# Reading an antibody interface on an AsnC-family regulator

The binder, an antibody Fv, covered a surface where a helix, a neighboring strand and nearby loops came together, mixing hydrophobic side chains with polar and charged ones. The target was an AsnC-family transcriptional regulator from Alteromonadales, possibly a single domain of it. All structures and binding outcomes here came from computation, not measurement.

Target sequence: MAKKHIKLDRMNRRILSELQSNARISNHDLSEIIGLSPSACLQRVKALEDAGFIIGYTMVTNVDKLCINVKAYAHFTLKSNTYEHCAVFEKGIRKYIEVVDCMKVNGSINYIAFMMCSTIEDFNRVCNDMMQGALGIEKITSHFVLDTAKWFGGYPLETLEWKAQEE

Starting Fv: VH: EVQLVESGGGLVQPGGSLRLSCAASGFTLSDYWMHWVRQAPGKGLEWVASINPKHDIISYADSVKGRFTISADTSKNTAYLQMNSLRAEDTAVYYCARSSIIQEDGQYYMAILYWGQGTLVTVSS VL: DIQMTQSPSSLSASVGDRVTITCRASQSIGSYLAWYQQKPGSAPSLLIYSASFLQSGVPSRFSGSRSGTDFTLTISSLQPEDFATYYCQQSYTTYIYTFGQGTKVEIK

In silico complex, binder last:
Amino acid sequence: MAKKHIKLDRMNRRILSELQSNARISNHDLSEIIGLSPSACLQRVKALEDAGFIIGYTMVTNVDKLCINVKAYAHFTLKSNTYEHCAVFEKGIRKYIEVVDCMKVNGSINYIAFMMCSTIEDFNRVCNDMMQGALGIEKITSHFVLDTAKWFGGYPLETLEWKAQEE
Amino acid sequence: EVQLVESGGGLVQPGGSLRLSCAASGFTLSDYWMHWVRQAPGKGLEWVASINPKHDIISYADSVKGRFTISADTSKNTAYLQMNSLRAEDTAVYYCARSSIIQEDGQYYMAILYWGQGTLVTVSS
Amino acid sequence: DIQMTQSPSSLSASVGDRVTITCRASQSIGSYLAWYQQKPGSAPSLLIYSASFLQSGVPSRFSGSRSGTDFTLTISSLQPEDFATYYCQQSYTTYIYTFGQGTKVEIK
Repeated sequence: MAKKHIKLDRMNRRILSELQSNARISNHDLSEIIGLSPSACLQRVKALEDAGFIIGYTMVTNVDKLCINVKAYAHFTLKSNTYEHCAVFEKGIRKYIEVVDCMKVNGSINYIAFMMCSTIEDFNRVCNDMMQGALGIEKITSHFVLDTAKWFGGYPLETLEWKAQEE
Repeated sequence: EVQLVESGGGLVQPGGSLRLSCAASGFTLSDYWMHWVRQAPGKGLEWVASINPKHDIISYADSVKGRFTISADTSKNTAYLQMNSLRAEDTAVYYCARSSIIQEDGQYYMAILYWGQGTLVTVSS
Repeated sequence: DIQMTQSPSSLSASVGDRVTITCRASQSIGSYLAWYQQKPGSAPSLLIYSASFLQSGVPSRFSGSRSGTDFTLTISSLQPEDFATYYCQQSYTTYIYTFGQGTKVEIK
């Protein structure tokens, strides 16, 4: 729980990029790729976790092989976009397990959510419940996913600008 | 199909009370917004009260707050409007209505879609 | 509180006429407005929801539009069955519903 000051030097940045590509990589293989001793590599990974730069690990399932499912992006337009109305919506939307993520956006709509249900009937039932609740929704526009052209493969850390370290 | 049948209207003296009923069939009443809308003779429509039992939400028009109570009995699939301290200006046909979600091209909208035929309440000496 | 002002309060028209009814909201309500038709002795029926979308079974001669806080119901060619009273209704304020005063369309 104690946070440690560590530097995001070139080796730590490479460690983060490699772990994002393969979280099950052995410490031995990782240390060889980075050019560190196994003990130094292990200590760096632990320090990155302890400092909160690595917040967790998760596996990604092939839901299409496992479950009958419908995927959709739902666009939410609220009756008002004041701070108070947005807070009510955000609190309420978290109650829906079918909402996988939900992001506040600029423009003509206010939120985009990725939703997953077993059937189109189930999706409609969830949207109907949202419309009837106290979320302040003016309308929902749904866009069903026909195919996944590119799967999430991690963030593009190599092309992003890294934040300056505090001394 | 969806049907709403109002009852309980009649003649009552000022200061009296009446209870209106809206018997619903073809749907589970507790899953939907239910409304009372009234229309005085020769006048326009006036919203009175609304209830959503599933979400525990009740709302009233200012003209009836403190005098009218909307409720629902899910076991009887019936909504009610208890009207107390009645006044001459409460004389109207009272409609029960239900909202529906209307879905078009992946878009979801809500509007009051189903209406009963109304029950007349006359408040007169 | 949101007030809905309809104009005109009544009008006389002949079969085949183009009829326009306006409804003005006292503040911005987005597109959260519906139009209802009511014939004498009957309950209202929904014509248009969300300012401009026709309810199922409503003839295409009916249309709705919005310009800011002004909403318009148009009947492009009036038919005998269209002689009725028309109401706009807002539901922008959460759980509060407000009807306009109504516009009676009568045969000339």

HC and LC mark the binder's heavy and light chains, and numbering is sequential along each chain. At the start, HC CDR3 lay against the target's helix (Phe123 to Gln132) and strand (Lys139 to Ser142). HC CDR1 and CDR2 met the helix's end, while the LC reached target Lys79, Ala134 and Glu138.

## Step 1

HC D31N/K54L with LC T94F was a poorer predicted binder than the starting design. HC Lys54 in CDR2 had formed a salt bridge with target Asp129, which leucine cannot make. HC Asp31 had bonded to target Gln132 through its backbone, and LC Thr94 had only grazed target Lys79. The lost charge pair may have mattered, but the variant could not be placed reliably.

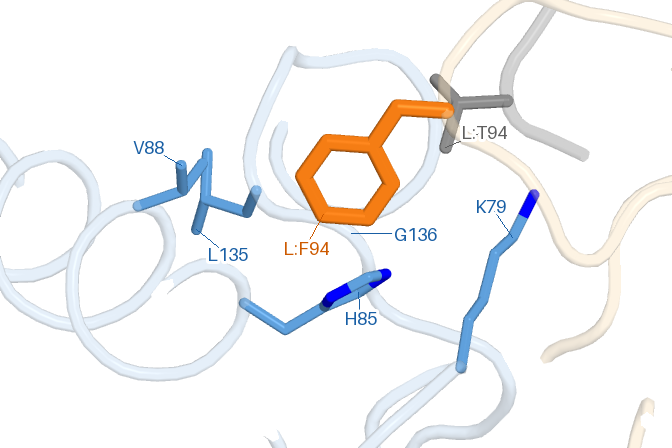
LC T94F near target Lys79, His85 and Gly136, with the old side chain gray, the new one orange and target residues blue. Here and below, any dashes link polar atoms that lie close in one sampled model; only those that persist from model to model count as bonds in the text.

## Step 2

The calculation disfavored HC Y32F/I57F/Y108D. HC Tyr32 and Ile57 were peripheral, but HC Tyr108 in CDR3 had nestled among target Phe123, Cys127, Met131 and Ile140 and hydrogen-bonded to Asn124. A short, charged aspartate would probably suit that greasy patch badly, though no trustworthy complex emerged to show it.

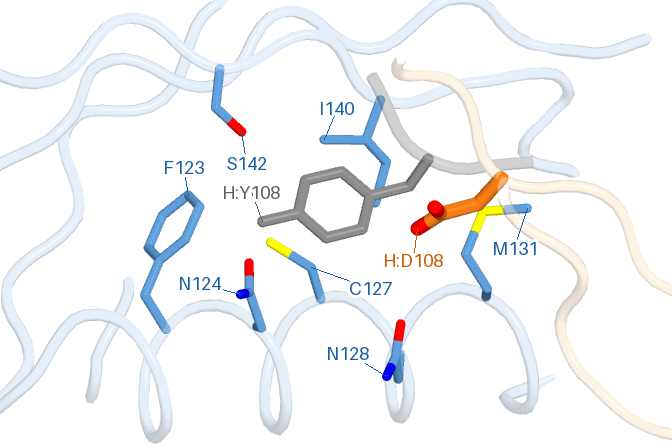
HC Y108D among target Phe123, Asn124, Cys127, Met131 and Ile140.

## Step 3

HC Y32N/I101P/Y108F was predicted to be harmful, and its binding mode was uncertain. Phenylalanine kept the ring at HC 108 but lacked the hydroxyl for bonding to target Asn124. HC Ile101 had rested on target Asn128, Met131 and Gln132, and proline there could have distorted CDR3. Neither explanation was isolated.

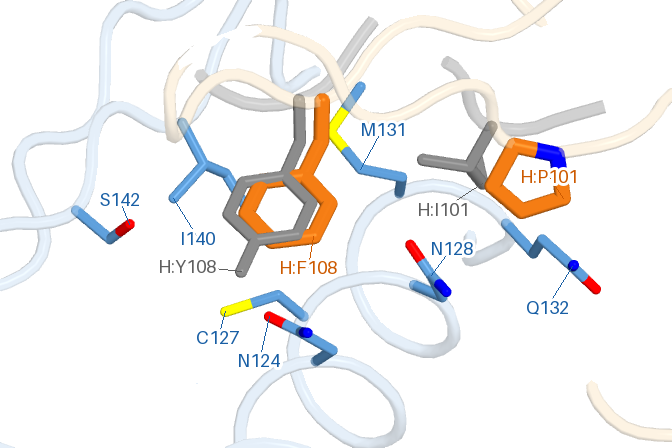
HC Y108F/I101P beside target Asn124, Asn128, Met131 and Gln132.

## Step 4

HC N52W/G106A with LC Y92K was predicted to be deleterious. HC Gly106 had made backbone hydrogen bonds with target Ser142, LC Tyr92 had leaned on target Lys79, and HC Asn52 had just reached target Gln132. Two neighboring lysines might repel, and tryptophan might crowd the helix, but without a dependable model these remained guesses.

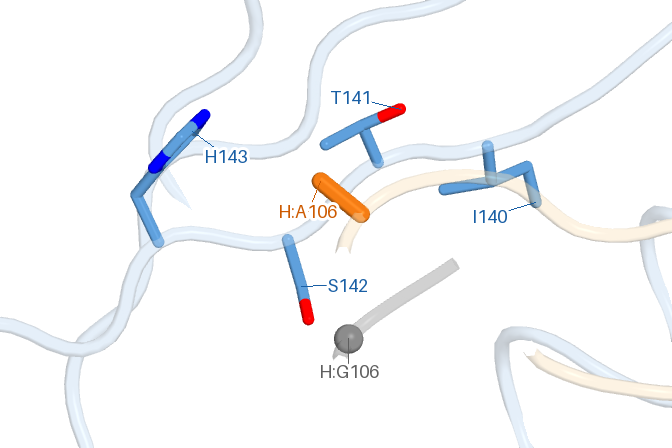
HC G106A beside target Thr141, Ser142 and His143, with the variant laid onto the earlier pose.

## Step 5

HC W33S/H55N/I101L also made a poorer predicted binder than the start, with no convincing placement. HC Trp33 had covered target Gln132 and bonded to its backbone, while HC His55 had bonded to target Asp129. Serine removed a broad ring, plausibly loosening the hold on the helix, although the other substitutions could have contributed.

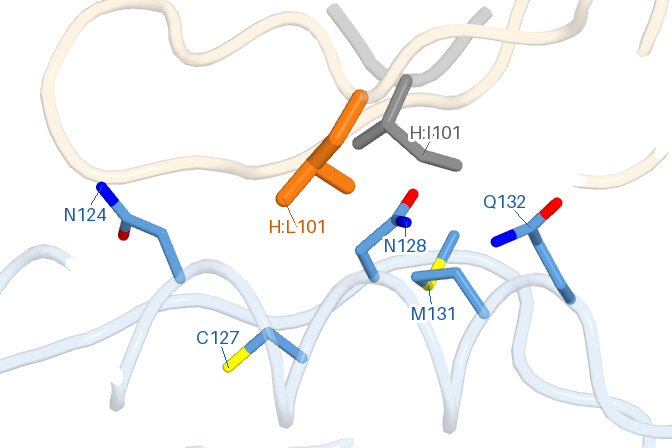
HC I101L near target Asn128, Met131 and Gln132.

## Step 6

HC Y32F with LC Y32Q/T94E was strongly favored by the calculation and became the best design so far. LC Gln32 in CDR1 kept the tyrosine's contacts with target Lys79 and Glu138 and added a hydrogen bond to Glu138. LC Glu94 in CDR3 reached the backbone of target Gly136, whereas threonine had hardly touched the target. HC Phe32 stayed marginal. The new polar contacts were a likely source of the gain, though their shares could not be separated.

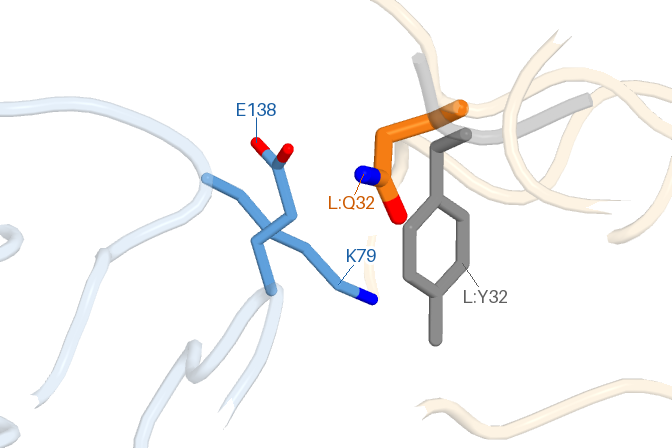
LC Y32Q beside target Lys79 and Glu138.

## Step 7

Against this new reference, HC D31F/Y108N/Y109N was predicted to be severely damaging. HC Asn108 retained the backbone bond to target Ile140 and found Asn128, but gave up the Asn124 bond and the packing against Cys127 and Ile140. HC Asn109 lost tyrosine's contact with target Lys139, while HC Phe31 preserved the backbone bond to Gln132. Neighboring CDR3 contacts with the strand also thinned, suggesting that the large rings had helped seat the loop.

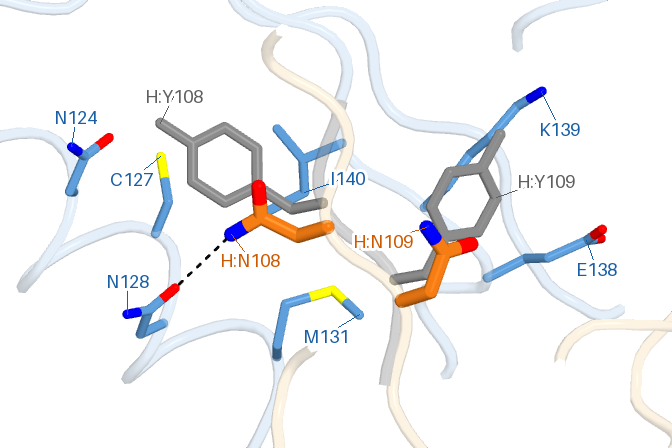
HC Y108N/Y109N near target Asn128, Met131, Lys139 and Ile140.

## Step 8

HC G106Q/Q107D with LC Q32S was a better predicted binder and was carried forward as the best design so far. HC Gln106 kept the backbone pairing with target Ser142 and added a hydrogen bond to His143, beyond glycine's reach. HC Asp107 turned simple contact with target Thr141 into a hydrogen bond and lay against Lys139.

The smaller LC Ser32 left target Lys79 but still bonded to Glu138, now joined by LC Ser50. Although HC Tyr108 lost touch with target Met131 and HC Asp31 lost its Gln132 bond, the richer bonding along the strand may have outweighed both losses.

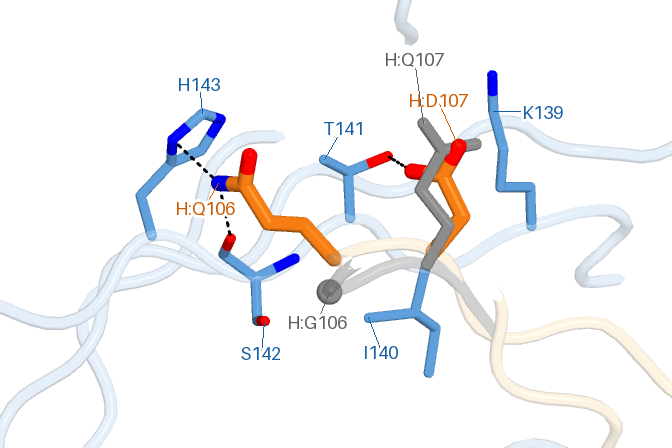
HC G106Q/Q107D along target Lys139, Thr141, Ser142 and His143.

## Step 9

HC F32E/I101T with LC Y95W was predicted to be neutral and was not kept. HC Glu32 moved closer to target Gln132, HC Thr101 held Asn128 but lost Met131, and LC Trp95 touched Ala134 as tyrosine had. These positions appeared flexible, unless small gains and losses canceled.

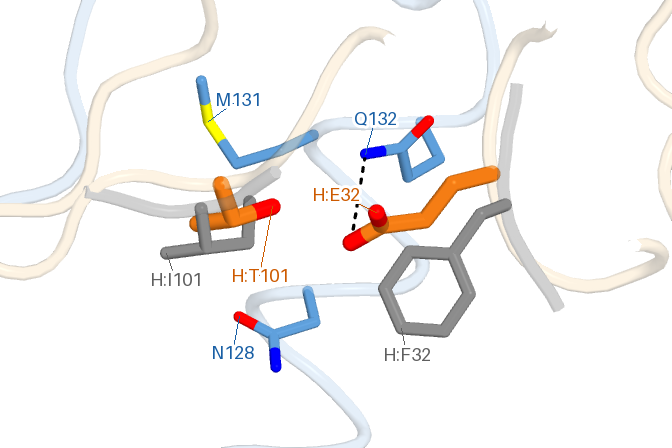
HC I101T/F32E beside target Asn128, Met131 and Gln132.

## Step 10

The calculation heavily disfavored HC Q106D/M110K with LC Y92F and gave no reliable complex. HC Met110 had lain against target Met131 and Gln132, where lysine might bury an unpaired charge. Aspartate at HC 106 might fall short of target His143. Phenylalanine also removed the hydroxyl of LC Tyr92, which by now bonded to target Ser80.

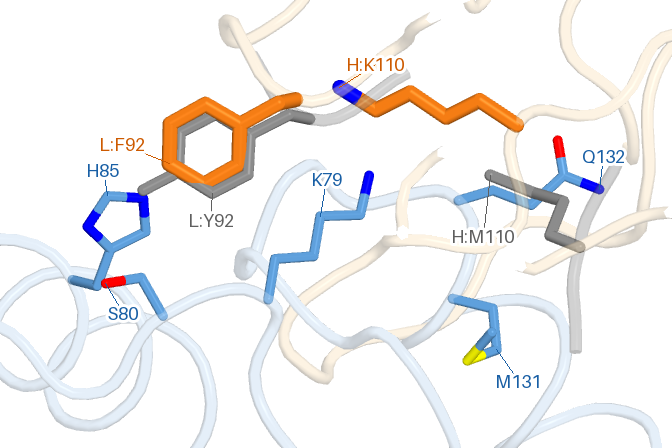
LC Y92F and HC M110K near target Lys79, Ser80, Met131 and Gln132, with the variant laid onto the earlier pose.

## Step 11

HC H55K/M110Q with LC S31R was predicted to be tolerated but offered no gain, so the best design so far stood. HC Lys55 replaced histidine's hydrogen bonds to target Asp129 with a salt bridge. HC Gln110 stayed against target Met131 and bonded to its backbone, suggesting that an uncharged polar chain could fit there. LC Arg31, like serine, only brushed target Glu138.

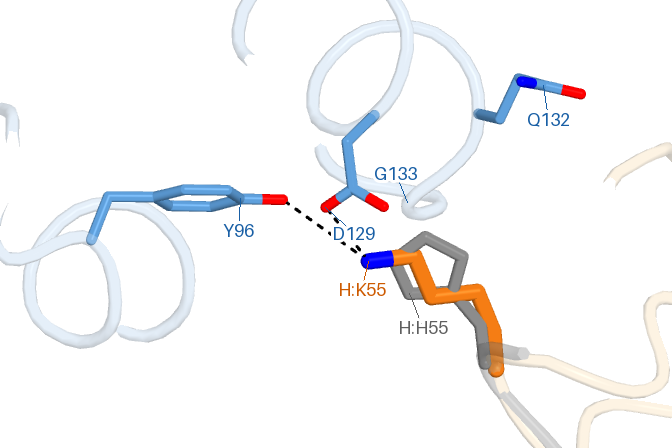
HC H55K near target Asp129, Gln132 and Gly133.

## Step 12

HC M110K with LC S32I/S91V was a much poorer predicted binder, again without a credible pose. Isoleucine could not reproduce the bond from LC Ser32 to target Glu138, and valine might have disturbed the backbone bond from LC Ser91 to Lys79. Lysine at HC 110 had now accompanied two large losses, making it suspect, though it was never tested alone.

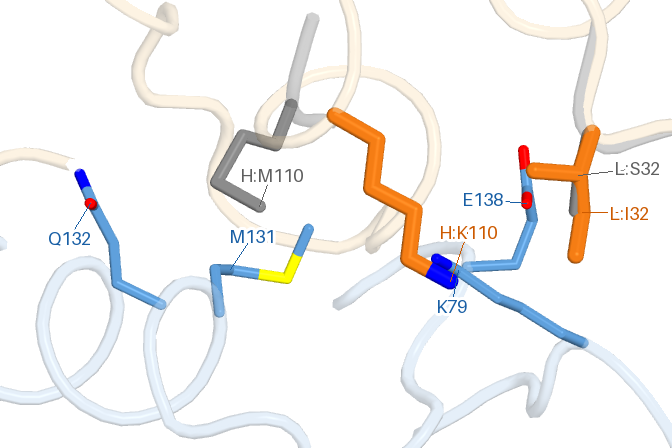
HC M110K and LC S32I near target Met131, Gln132, Lys79 and Glu138, with the variant laid onto the earlier pose.

## Step 13

HC D107L/M110F with LC E94G was predicted to be harmful. HC Leu107 made no lasting target contact, and HC Phe110 kept Gln132 but lost Met131. LC Gly94 gained a backbone bond to target Ala134 but forfeited glutamate's Gly136 bond and the salt bridge it had by then formed with Lys79. The binder shifted, breaking the pair between HC Lys54 and target Asp129, and new bonds to Asp129 apparently did not compensate.

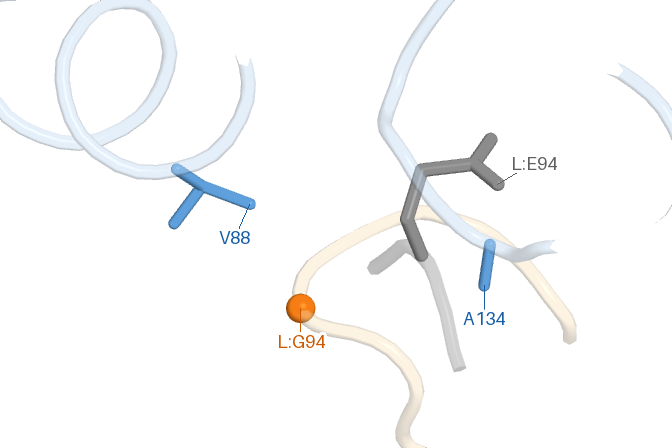
LC E94G near target Val88 and Ala134, with the old binder laid onto the new pose.

## Step 14

HC F32M with LC S91L/Y92R was disfavored by the calculation. LC Tyr92 had fitted against target Lys79, Ser80 and His85, whereas arginine only skimmed them and lost the Ser80 bond. LC Glu94 also let go of target Gly136. Because LC Leu91 kept its backbone bond and HC Met32 remained peripheral, arginine seemed the likeliest cause.

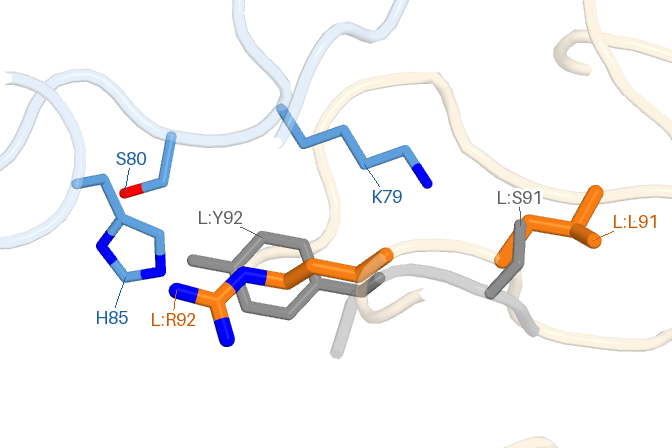
LC Y92R/S91L beside target Lys79, Ser80 and His85.

## Step 15

HC F32V/Y108W/Y109F was predicted to be harmless, with no improvement, and was set aside. HC Trp108 lost the Asn124 hydrogen bond and Phe123 contact but still covered target Asn124, Cys127 and Ile140, and added Asn128. Its larger ring may have made up the difference. HC Phe109 retained target Lys139, and HC Val32 stayed at the margin.

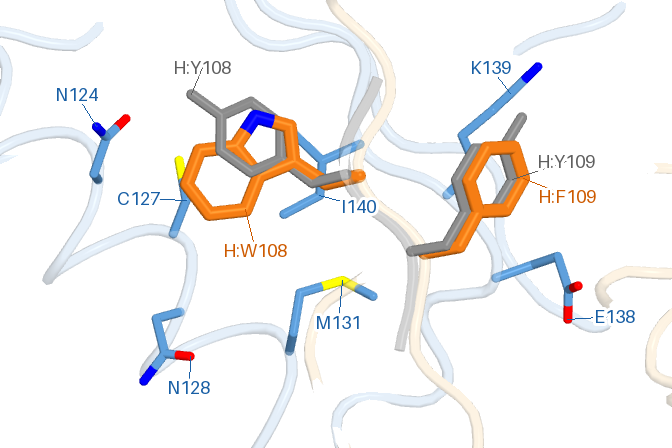
HC Y108W/Y109F near target Asn124, Cys127, Lys139 and Ile140.

## The final design and the target's preferences

The best design overall came from step 8. It carried HC Y32F/G106Q/Q107D and LC Y32S/T94E, had a confidently modelled interface, and was a far better predicted binder than the start.

Final Fv: VH: EVQLVESGGGLVQPGGSLRLSCAASGFTLSDFWMHWVRQAPGKGLEWVASINPKHDIISYADSVKGRFTISADTSKNTAYLQMNSLRAEDTAVYYCARSSIIQEDQDYYMAILYWGQGTLVTVSS VL: DIQMTQSPSSLSASVGDRVTITCRASQSIGSSLAWYQQKPGSAPSLLIYSASFLQSGVPSRFSGSRSGTDFTLTISSLQPEDFATYYCQQSYTEYIYTFGQGTKVEIK

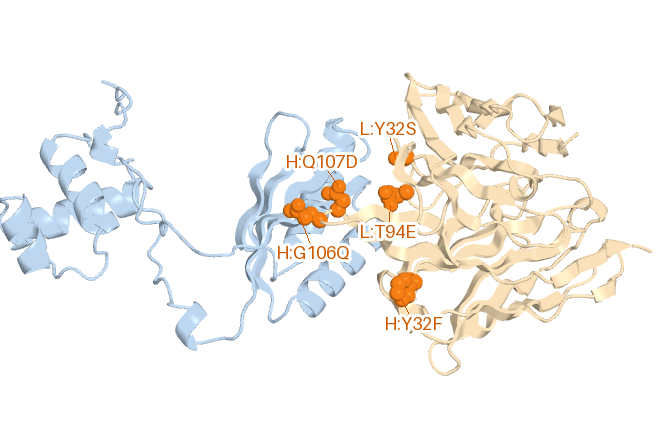
The whole final complex, with the target pale blue, the binder pale orange and side chains that differ from the start shown as orange spheres.

Every step combined substitutions, so preferences at single positions remained inferences. Between helix and strand, the predictions favored tyrosine or tryptophan at HC 108, an aromatic ring at HC 109, and uncharged, flexible methionine or glutamine at HC 110. Along the strand they favored hydrogen-bonding side chains: HC Gln106 for target His143, HC Asp107 for Thr141 and LC Ser32 for Glu138.

Around these, the favored designs kept HC Trp33 on target Gln132, HC Lys54 and histidine or lysine at HC 55 facing Asp129, and LC Tyr92 and Glu94 beside Lys79. HC 32 accepted varied side chains. The predictions argued against small polar residues at HC 108, lysine at HC 110, positive charge at LC 92, and hydrophobic replacements for the polar partners of the strand.